Reading a helix-on-helix minibinder interface, one change at a time

The residue to look at first on this target is a glycine. It sits between a proline and a serine near the start of a helix, and with no side chain of its own it leaves a spot where a binder can come in close to the backbone. The target is a phage protein from Enterobacterales, and the sequence may be only one domain of it.

Target sequence: MGEIKTKRESRRLSSTLIDTGLELVAKRSEIEGVSKDTAKRHAAAIRGVVHALGGTRSRVIKPGSWVALYARSDSTSTVISNMKFAAVIFEWAGCQQYEDSKFYSDIAIAIRTALAVRG

Starting binder, a 93-residue minibinder: MSAEERRLQREFNAFLRRFRRLRGLRRKKRLHSRTVDSVAEALDDNAGDPGVTAVALRLLKRIIRAMHRVKRQIRRAEASGGAAAALLDPDDD

The two are predicted to dock like this:
């Protein structure tokens, strides 16, 4: 009983962006029937890019932050792959009726904008 | 000058050339990185202006391509650099 979140709690997900992203991965997996292995890869992607970006809500919606992240990364292909998976999660979240759905959509747009600079 | 002295002079000159090239490449990478930061900030500060956005994105694409070329040159120089690469701090000018 105490382990099950209410609908109100799920609309205001956890306070840190990494925890929020991980909850979104889990919710997408439950709703869309995503395998546990696929969800683990998405979770790793969220941890990788959000940690590298610094994890603040103001940075993640700025396309310039994402461009600067991958431009400085020594593992450019890894960061690009993680950005693509993160964009999938936040695009999906932006289509849900969450309180922060616009915020998630803005994150996905920022990531996609930065990915387009890669050429 | 003996044959050994000529060989040592050639080795030292080759070391200096590699040292200078690697230092120059790392300095150039740092300059590109600072330029990326500046243009990325302008992009974010002007999000509502499509003209500024288009220019900033075009500039970022160019700078990032140049930076990736420099990164490849650095990796090549480090792989062949031996002592010169070991003597340089990656962040040193």
């Amino acid at each position: 009983m105490g382990e099950i979140k209410t609908k109100r709690e799920s609309r205001r997900l956890s306070s840190t962006l990494i925890d929020t992203g991980l909850e979104l991965v889990a919710k997408r997996s439950e709703i869309e029937g995503v395998s546990k292995d696929t969800a683990k890869r998405h979770a790793a992607a969220i941890r990788g890019v959000v940690h590298a970006l610094g994890g603040t809500r103001s940075r993640v919606i700025k396309p310039g932050s994402w461009v600067a992240l991958y431009a400085r990364s020594d593992s450019t292909s890894t960061v690009i792959s993680n950005m693509k998976f993160a964009a999938v999660i936040f695009e999906w979240a932006g289509c849900q009726q969450y309180e922060d759905s616009k915020f998630y959509s803005d994150i996905a747009i920022a990531i996609r904008t930065a990915l387009a600079v890669r050429g | 000058m003996s044959a050994e002295e000529r060989r040592l002079q050639r080795e030292f000159n080759a070391f200096l050339r590699r040292f200078r090239r690697l230092r120059g490449l790392r300095r150039k990478k740092r300059l590109h990185s600072r330029t990326v930061d500046s243009v990325a900030e302008a992009l974010d500060d002007n999000a509502g202006d499509p003209g500024v956005t288009a220019v900033a994105l075009r500039l970022l694409k160019r700078i990032i391509r140049a930076m990736h070329r420099v990164k490849r040159q650095i990796r090549r120089a480090e792989a062949s650099g031996g002592a010169a690469a070991a003597l340089l701090d990656p962040d040193d000018d």

That glycine is target Gly64. Around it the site runs from Lys62 and Pro63 through Val67, Tyr70 and Ala71 to a loop with Ser73 and Asp74, and a second stretch adds Thr113, Ala116 and Val117. The binder covers it with two helices. On helix 2, Ala40 sits against Gly64, Leu43 against Pro63, and Asp44 against Lys62 and Gly64, with side-chain hydrogen bonds to the backbone of Gly64 and Ser65. On helix 3, Leu57, Leu60, Lys61 and Ile64 cover the nonpolar surface, while Lys71 reaches the loop.

The structures and the outcomes of all the changes below are computational: the effects were computed from interface scores, not measured by experiment. Each variant is compared with the incumbent, the best design so far.

1. The variant is Ala40→Leu/Leu43→Met/Lys71→Leu. In the incumbent, Ala40 lies on target Gly64, Leu43 lies on Pro63, and the Lys71 side chain hydrogen-bonds to the backbone of Ala71 and Ser73. It scores far below the incumbent, which stays. The model offers no trustworthy placement for the variant, so there are no new contacts to read. Leu is much bulkier than Ala and may crowd Gly64, but with three changes made together the blame can't be assigned.

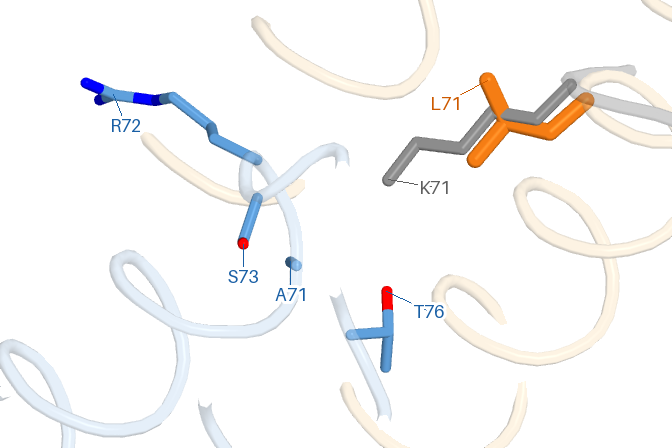
Close-up of Lys71→Leu laid onto the earlier design's pose, with the old side chain gray, the new one orange and target residues Ala71, Arg72, Ser73 and Thr76 blue. In every panel, a dashed line is a polar contact in that particular model; some don't hold up in repeat predictions, and the text doesn't count them.

2. Asp44→Glu is a single change on helix 2. Asp44 rests on target Lys62 and Gly64, and its side chain hydrogen-bonds to the backbone of Gly64 and Ser65. The change is predicted to be very harmful, and the incumbent stays. No reliable pose comes back. Both residues are acidic, so charge is an unlikely culprit; the extra length of Glu is the likelier one.

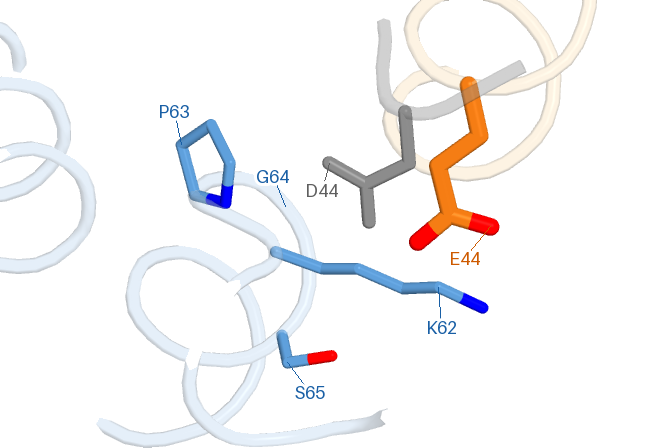
Close-up of Asp44→Glu laid onto the earlier design's pose, with target residues Lys62, Pro63, Gly64 and Ser65.

3. Lys61→Leu replaces a long, charged side chain on helix 3 that lies along target Val117. On paper a greasy residue beside a valine looks reasonable. The variant comes out far behind in the prediction, and Lys61 stays in the incumbent. The binder isn't placed with any confidence. The change removes a positive charge, but the one contact listed for Lys61 doesn't explain so large a drop.

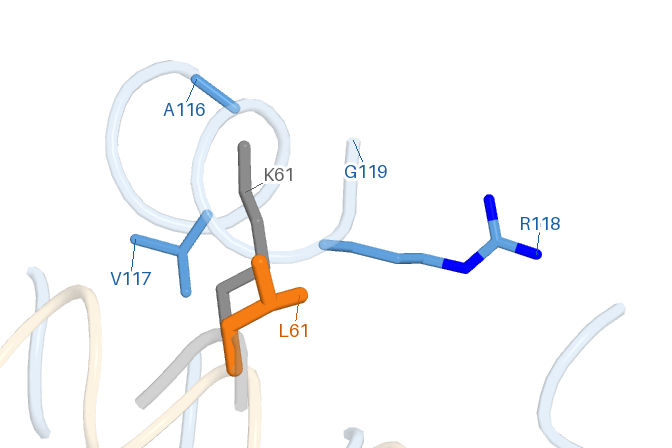
Close-up of Lys61→Leu, with target residues Ala116, Val117, Arg118 and Gly119.

4. Next comes Lys29→Arg/Ala40→Glu/Leu60→Phe. Lys29 makes only marginal contact with target Asp74, Ala40 sits on Gly64, and Leu60 covers Val67. Together the changes are computed to be strongly unfavorable, so none is kept. Again the modelled complex is too uncertain to give contacts. Glu puts a larger, charged group where a small nonpolar one faced glycine, which may hurt, although Phe60 could be just as responsible.

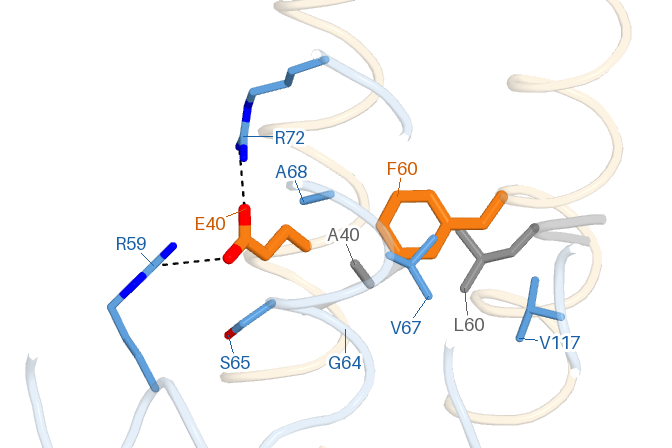
Close-up of Ala40→Glu/Leu60→Phe, with target residues Arg59, Gly64, Ser65, Val67, Ala68, Arg72 and Val117.

5. Asp44→Asn keeps the side chain about the same size and takes away its charge. The Asp it replaces touches target Lys62 and Gly64 and hydrogen-bonds to the backbone of Gly64 and Ser65. This variant scores level with the incumbent: predicted to be harmless, but not carried forward. Asn44 still rests on Lys62 and Gly64 and keeps the bond to the Gly64 backbone, while the one to Ser65 is no longer seen. The likely reading is that size and polarity matter more here than the negative charge.

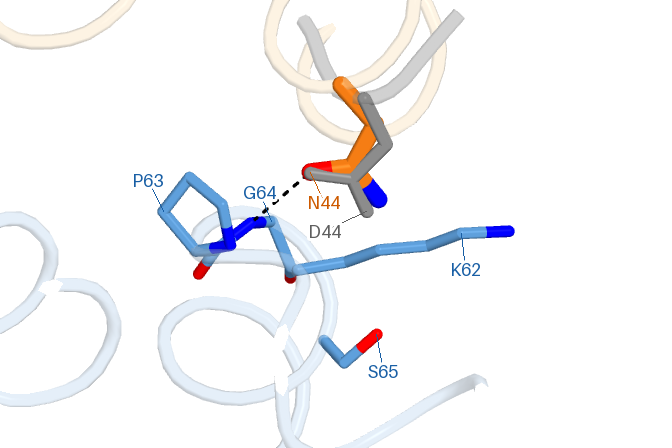
Close-up of Asp44→Asn, with target residues Lys62, Pro63, Gly64 and Ser65.

6. Asp44→Gln/Leu60→Ile/Lys71→Phe changes three contact positions at once: Asp44 at target Lys62, Gly64 and Ser65, Leu60 on Val67, and Lys71 bonded to the backbone of Ala71 and Ser73. It is predicted to weaken binding severely, and the incumbent stands. There is no dependable pose to inspect. Gln is longer than Asp, and Phe can't make the side-chain hydrogen bonds Lys71 made; either could contribute, and the trial doesn't separate them.

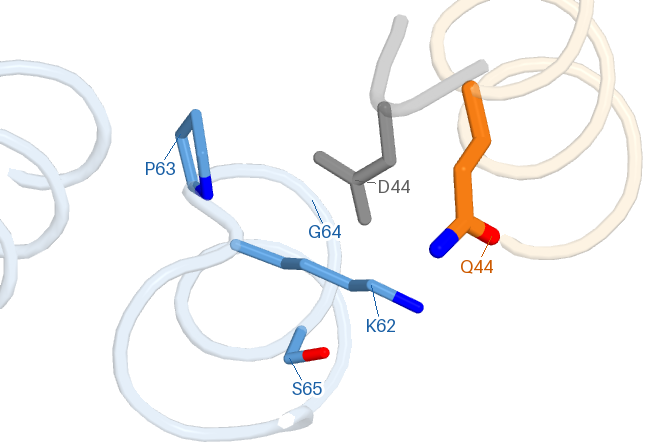
Close-up of Asp44→Gln laid onto the earlier design's pose, with target residues Lys62, Pro63, Gly64 and Ser65.

7. Lys29→Tyr/Asp44→Gln/Ile64→Trp pairs the same Gln with two aromatics. Lys29 grazes target Asp74, Asp44 holds the Lys62 to Ser65 stretch, and Ile64 nestles against Tyr70 and Ala71. The variant scores far below the incumbent and is dropped. The model can't settle on a binding mode. Trp is much larger than Ile and may not fit beside Tyr70 and Ala71, but that is a guess within a group of three.

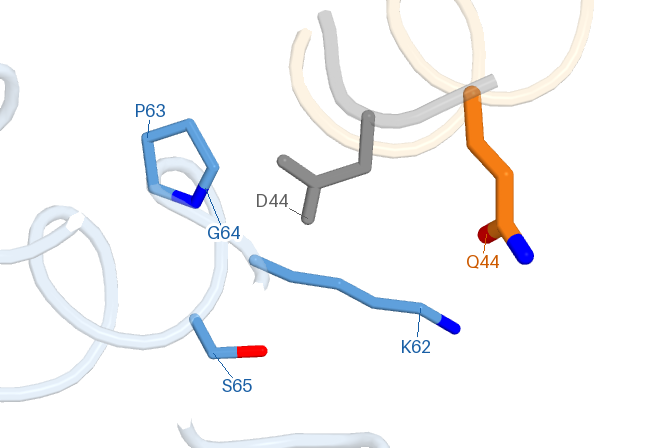
Close-up of Asp44→Gln laid onto the earlier design's pose, with target residues Lys62, Pro63, Gly64 and Ser65.

8. Val39→Phe is on helix 2 at a position with no lasting contact to the target. It is predicted to strengthen binding by a large margin, and Phe39 becomes part of the new incumbent. Phe39 doesn't touch the target either. Elsewhere, the binder's His68 side chain gains a hydrogen bond to the backbone of target Ala71, while Asp44 no longer rests on Gly64, though it keeps its bond to that residue's backbone. The benefit is probably indirect, perhaps through how the larger aromatic packs within the binder; the contacts don't settle it.

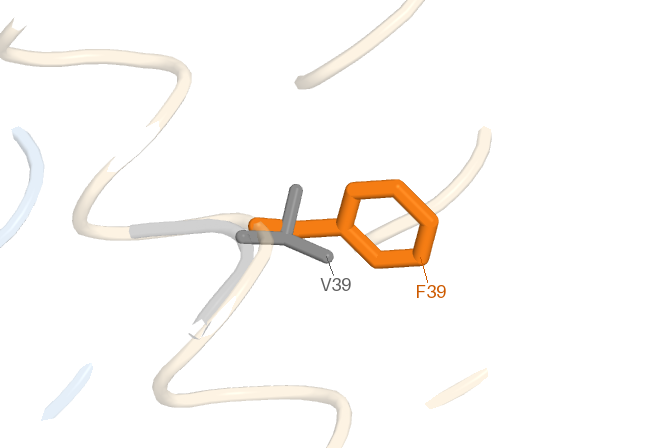
Close-up of Val39→Phe, with no target residue near enough to be drawn.

9. On the Phe39 background, the variant is Asp44→Glu/Leu60→Met/Lys71→Ile. Asp44 touches target Lys62 and bonds to the Gly64 backbone, Leu60 covers Val67, and Lys71 bonds to the backbone of Ala71 and Ser73. The set is computed to be highly unfavorable, and the incumbent stays. No pose is firm enough to interpret. Glu44 was already harmful alone on the earlier background, so its extra length is a fair suspect, without clearing the other two.

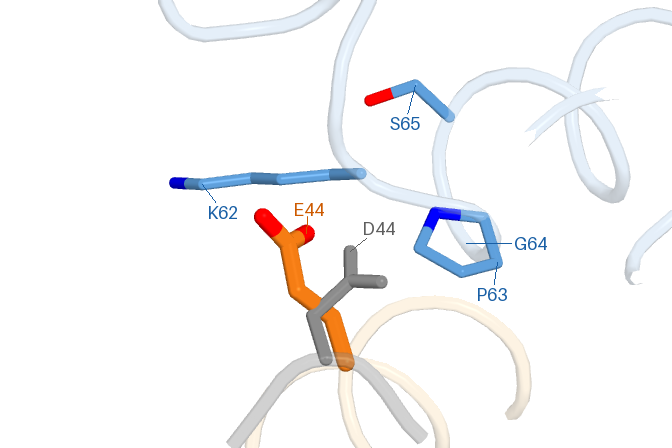
Close-up of Asp44→Glu laid onto the earlier design's pose, with target residues Lys62, Pro63, Gly64 and Ser65.

10. Ala40→Leu/Asp44→Ser/Leu57→Tyr alters both helices. Ala40 is against target Gly64, Asp44 touches Lys62 and bonds to the Gly64 backbone, and Leu57 leans on Thr113. The variant finishes far behind in the prediction and is not kept. Its placement is too uncertain to show what the new residues do. Ser is shorter than Asp and may not reach as far, but bulk at 40 or the polar ring at 57 could matter as much.

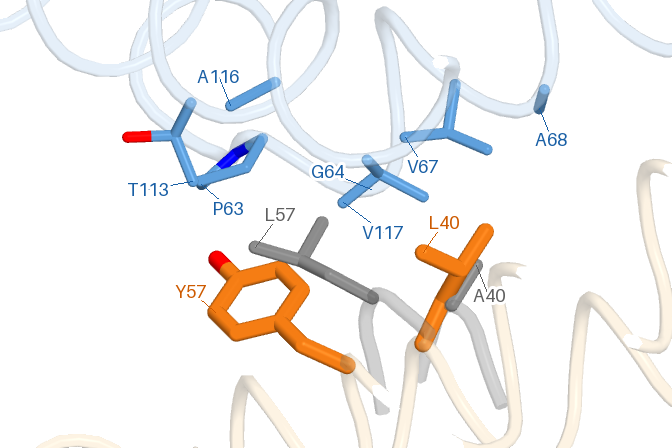
Close-up of Leu57→Tyr/Ala40→Leu, with target residues Pro63, Gly64, Val67, Ala68, Thr113, Ala116 and Val117.

11. Lys71→Arg swaps one positive side chain for another. Lys71 hydrogen-bonds to the backbone of target Ala71 and Ser73. The change is predicted to be plainly helpful, and Arg71 joins Phe39 in the incumbent. Arg71 bonds to the backbone of Ala71, Arg72 and Ser73 and forms a salt bridge with Asp74. Nearby, Leu57 trades Thr113 for Ala116, and His68 comes to rest on Ala71. The added pairing with an acidic target residue is a likely reason for the gain.

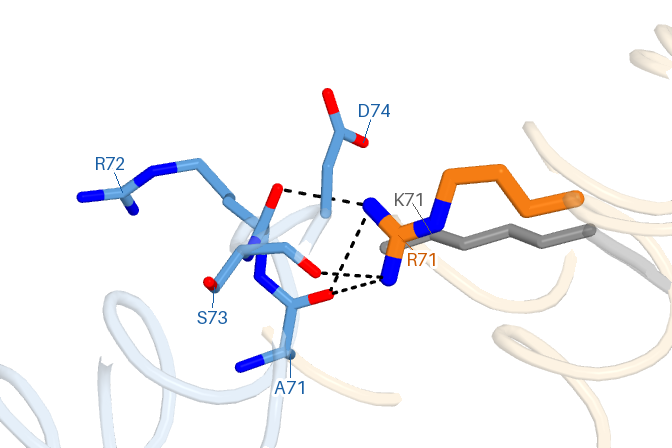
Close-up of Lys71→Arg, with target residues Ala71, Arg72, Ser73 and Asp74.

12. Leu57→Ile/Lys61→Phe/Arg71→Glu is tried next. Leu57 packs against target Ala116 and Val117, Lys61 against Val117 and Arg118, and Arg71 holds the loop backbone and Asp74. The outcome is far below the incumbent, which is kept. This time the contacts can be read. Ile57 keeps both neighbors and Phe61 adds Gly119 to its own, but Glu71 now sits near Asp74 with the same charge. Leu43 gains Thr113 and Leu60 gains Val117, while Ile64 loses Val117 and His68 loses Tyr70. Repulsion at Asp74 is the most visible problem, though not an isolated one.

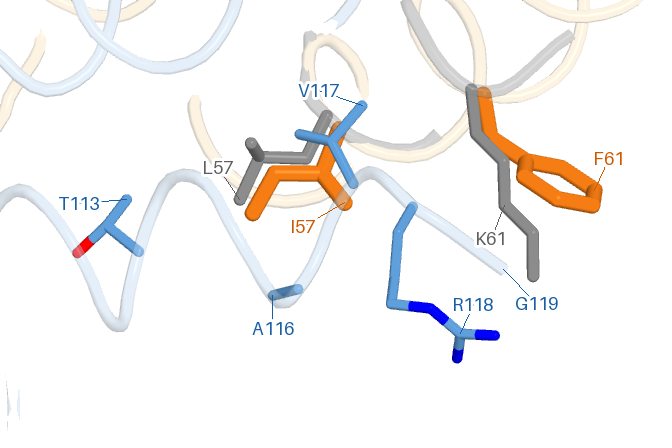
Close-up of Lys61→Phe/Leu57→Ile, with target residues Thr113, Ala116, Val117, Arg118 and Gly119.

13. Ala40→Val adds a little nonpolar bulk where Ala40 meets target Gly64. It scores about even with the incumbent, so it is predicted to be harmless and is left out. Val40 still contacts Gly64 and also reaches Val67, while His68 loses its contact with Ala71. The small gain and the small loss may simply offset each other.

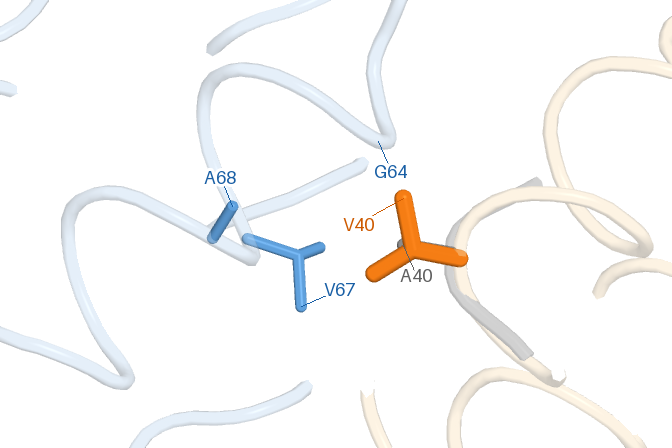
Close-up of Ala40→Val, with target residues Gly64, Val67 and Ala68.

14. Leu43→Phe tests an aromatic against target Pro63, the residue Leu43 covers. It is predicted to be severely harmful, and Leu43 remains. No convincing pose results. Phe is larger and flatter than Leu, and the likely problem is that this spot has no room for the ring.

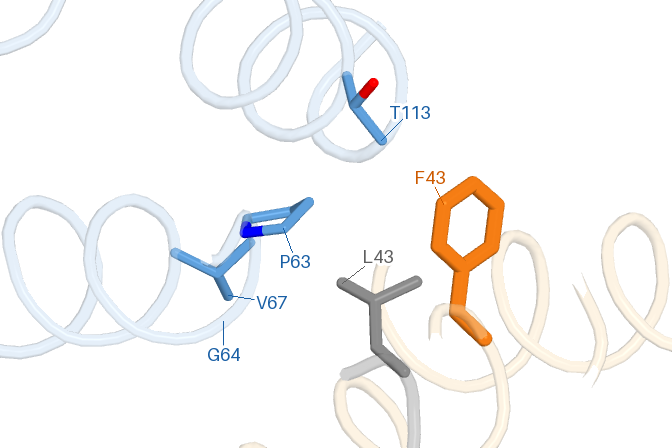
Close-up of Leu43→Phe, with target residues Pro63, Gly64, Val67 and Thr113.

15. Ala40→Asn returns to the residue facing target Gly64, now with a polar side chain. The variant falls far behind in the prediction, and Ala40 stays. The model doesn't commit to a binding mode. Since Val is tolerated here, a modest increase in size can't be the whole story; the polarity of Asn is the likelier fault.

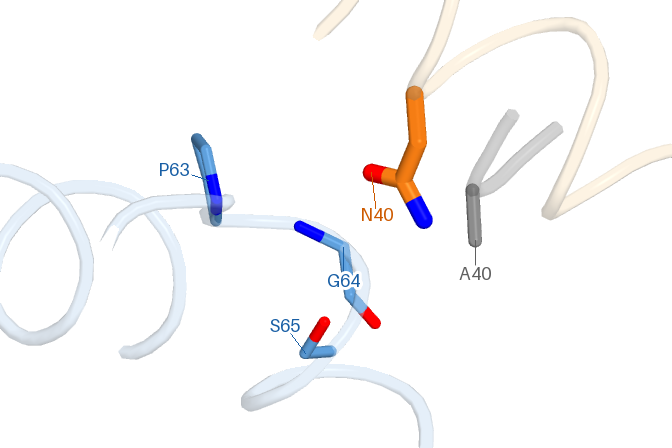
Close-up of Ala40→Asn, with target residues Pro63, Gly64 and Ser65.

16. Met67→Lys puts a charge on helix 3 where Met67 packs against target Ala71. It is computed to be very unfavorable, and the incumbent keeps its Met. Lys67 does find a partner, hydrogen-bonding to the Ala71 backbone, and Val36 now meets Ala71 while Leu57 meets Thr113. In exchange, Leu57 loses Ala116, Ile64 loses Val117 and His68 loses Tyr70. A charged group in place of a nonpolar one probably costs more than the new bond returns.

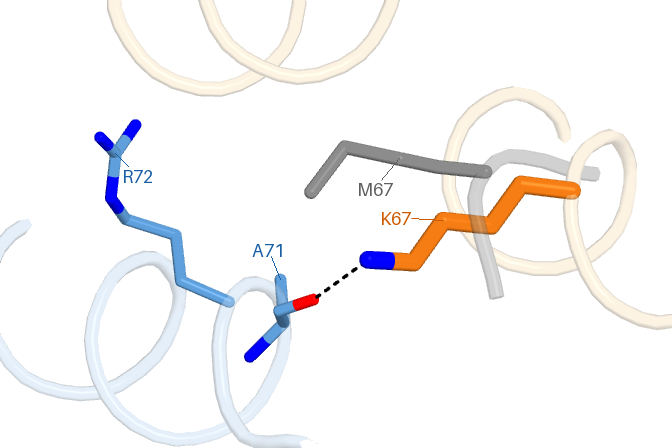
Close-up of Met67→Lys, with target residues Ala71 and Arg72.

17. Gly51→Arg/Arg71→Leu/Asp93→Ser combines two positions that have no lasting target contact, 51 and 93, with Arg71, which bonds to the loop backbone and pairs with target Asp74. The variant comes out clearly ahead in the prediction, and all three changes enter the incumbent. Arg51 and Ser93 still touch nothing on the target, and Leu71 only brushes Ala71 and Ser73. Val36 gains Ala71, while Leu57 loses Val117 and His68 loses Ala71. These contacts don't explain the gain, and no single change can claim it.

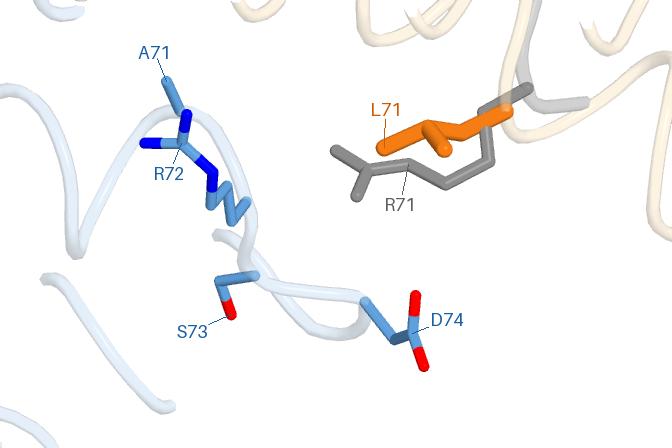
Close-up of Arg71→Leu, with target residues Ala71, Arg72, Ser73 and Asp74.

18. Leu71→Arg puts Arg back at 71 while Arg51 and Ser93 stay. Leu71 has only slight contact with target Ala71 and Ser73, so little seems at stake. Yet the variant is predicted to weaken binding greatly, and Leu71 is retained. The whole pose shifts, and Arg71 finds no steady partner. Val36 loses Ala71, Asp37 loses its salt bridge with target Arg72, and His68 loses Thr76. Those losses fit the drop, but why Arg provokes the shift isn't clear. In this background, at least, Leu is the favored residue.

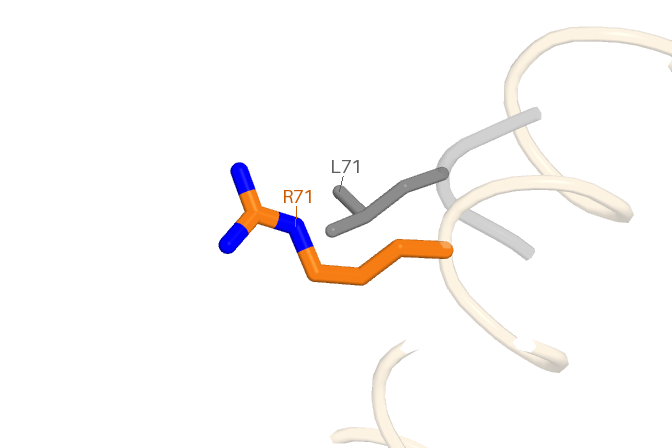
Close-up of Leu71→Arg with the old binder laid onto the new pose, and no target residue near enough to be drawn.

The overall best is therefore the incumbent from variant 17, which carries Val39→Phe, Gly51→Arg, Lys71→Leu and Asp93→Ser relative to the start and is predicted to be far better than it.

Final binder: MSAEERRLQREFNAFLRRFRRLRGLRRKKRLHSRTVDSFAEALDDNAGDPRVTAVALRLLKRIIRAMHRVLRQIRRAEASGGAAAALLDPDDS

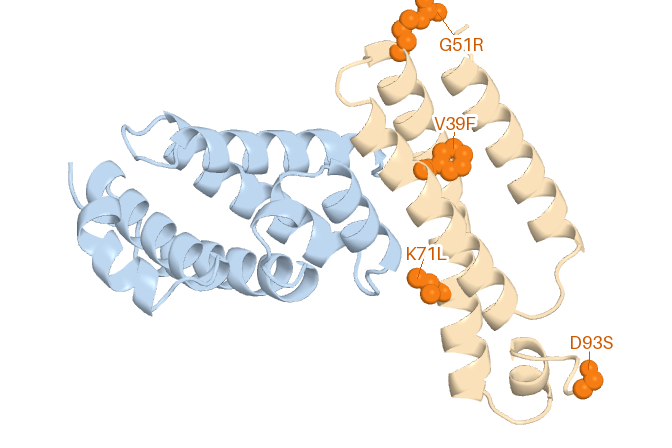
The whole final complex, with the target pale blue, the binder pale orange and the side chains that differ from the start shown as orange spheres.

What does this target want from a binder? The predictions favor a small nonpolar residue at 40, against target Gly64: Ala and Val score alike, and Asn fails alone. At 43, facing Pro63, they favor Leu over Phe. At 44 they favor a short polar side chain, Asp or Asn, that can bond to the Gly64 backbone; the longer Glu fails alone, and Gln and Ser appear only in losing groups.

On helix 3, Lys61 is favored over Leu beside Val117, for reasons the contacts leave open, and Met67 is favored over Lys against Ala71. Leu57, Leu60 and Ile64 supply nonpolar cover for Thr113, Ala116, Val67, Tyr70, Ala71 and Val117, but their replacements were tried only in groups, so how strict those positions are is unknown. In the final model, Asp37 pairs with target Arg72, Arg75 pairs with Asp74, and His68 bonds to the backbone of Tyr70 and Ala71. These look worth keeping, though none was tested directly.

Position 71 depends on its surroundings: Arg beats Lys in one background, and Leu beats Arg in a later one. An acidic residue near Asp74 looks unwise. Position 39 shows that a residue off the interface can matter a great deal, while the separate roles of 51 and 93 remain unresolved. The predictions advise against extra length at 44, polarity at 40, an aromatic at 43 and a charge at 67. Whether the final design really binds is unknown until someone tests it.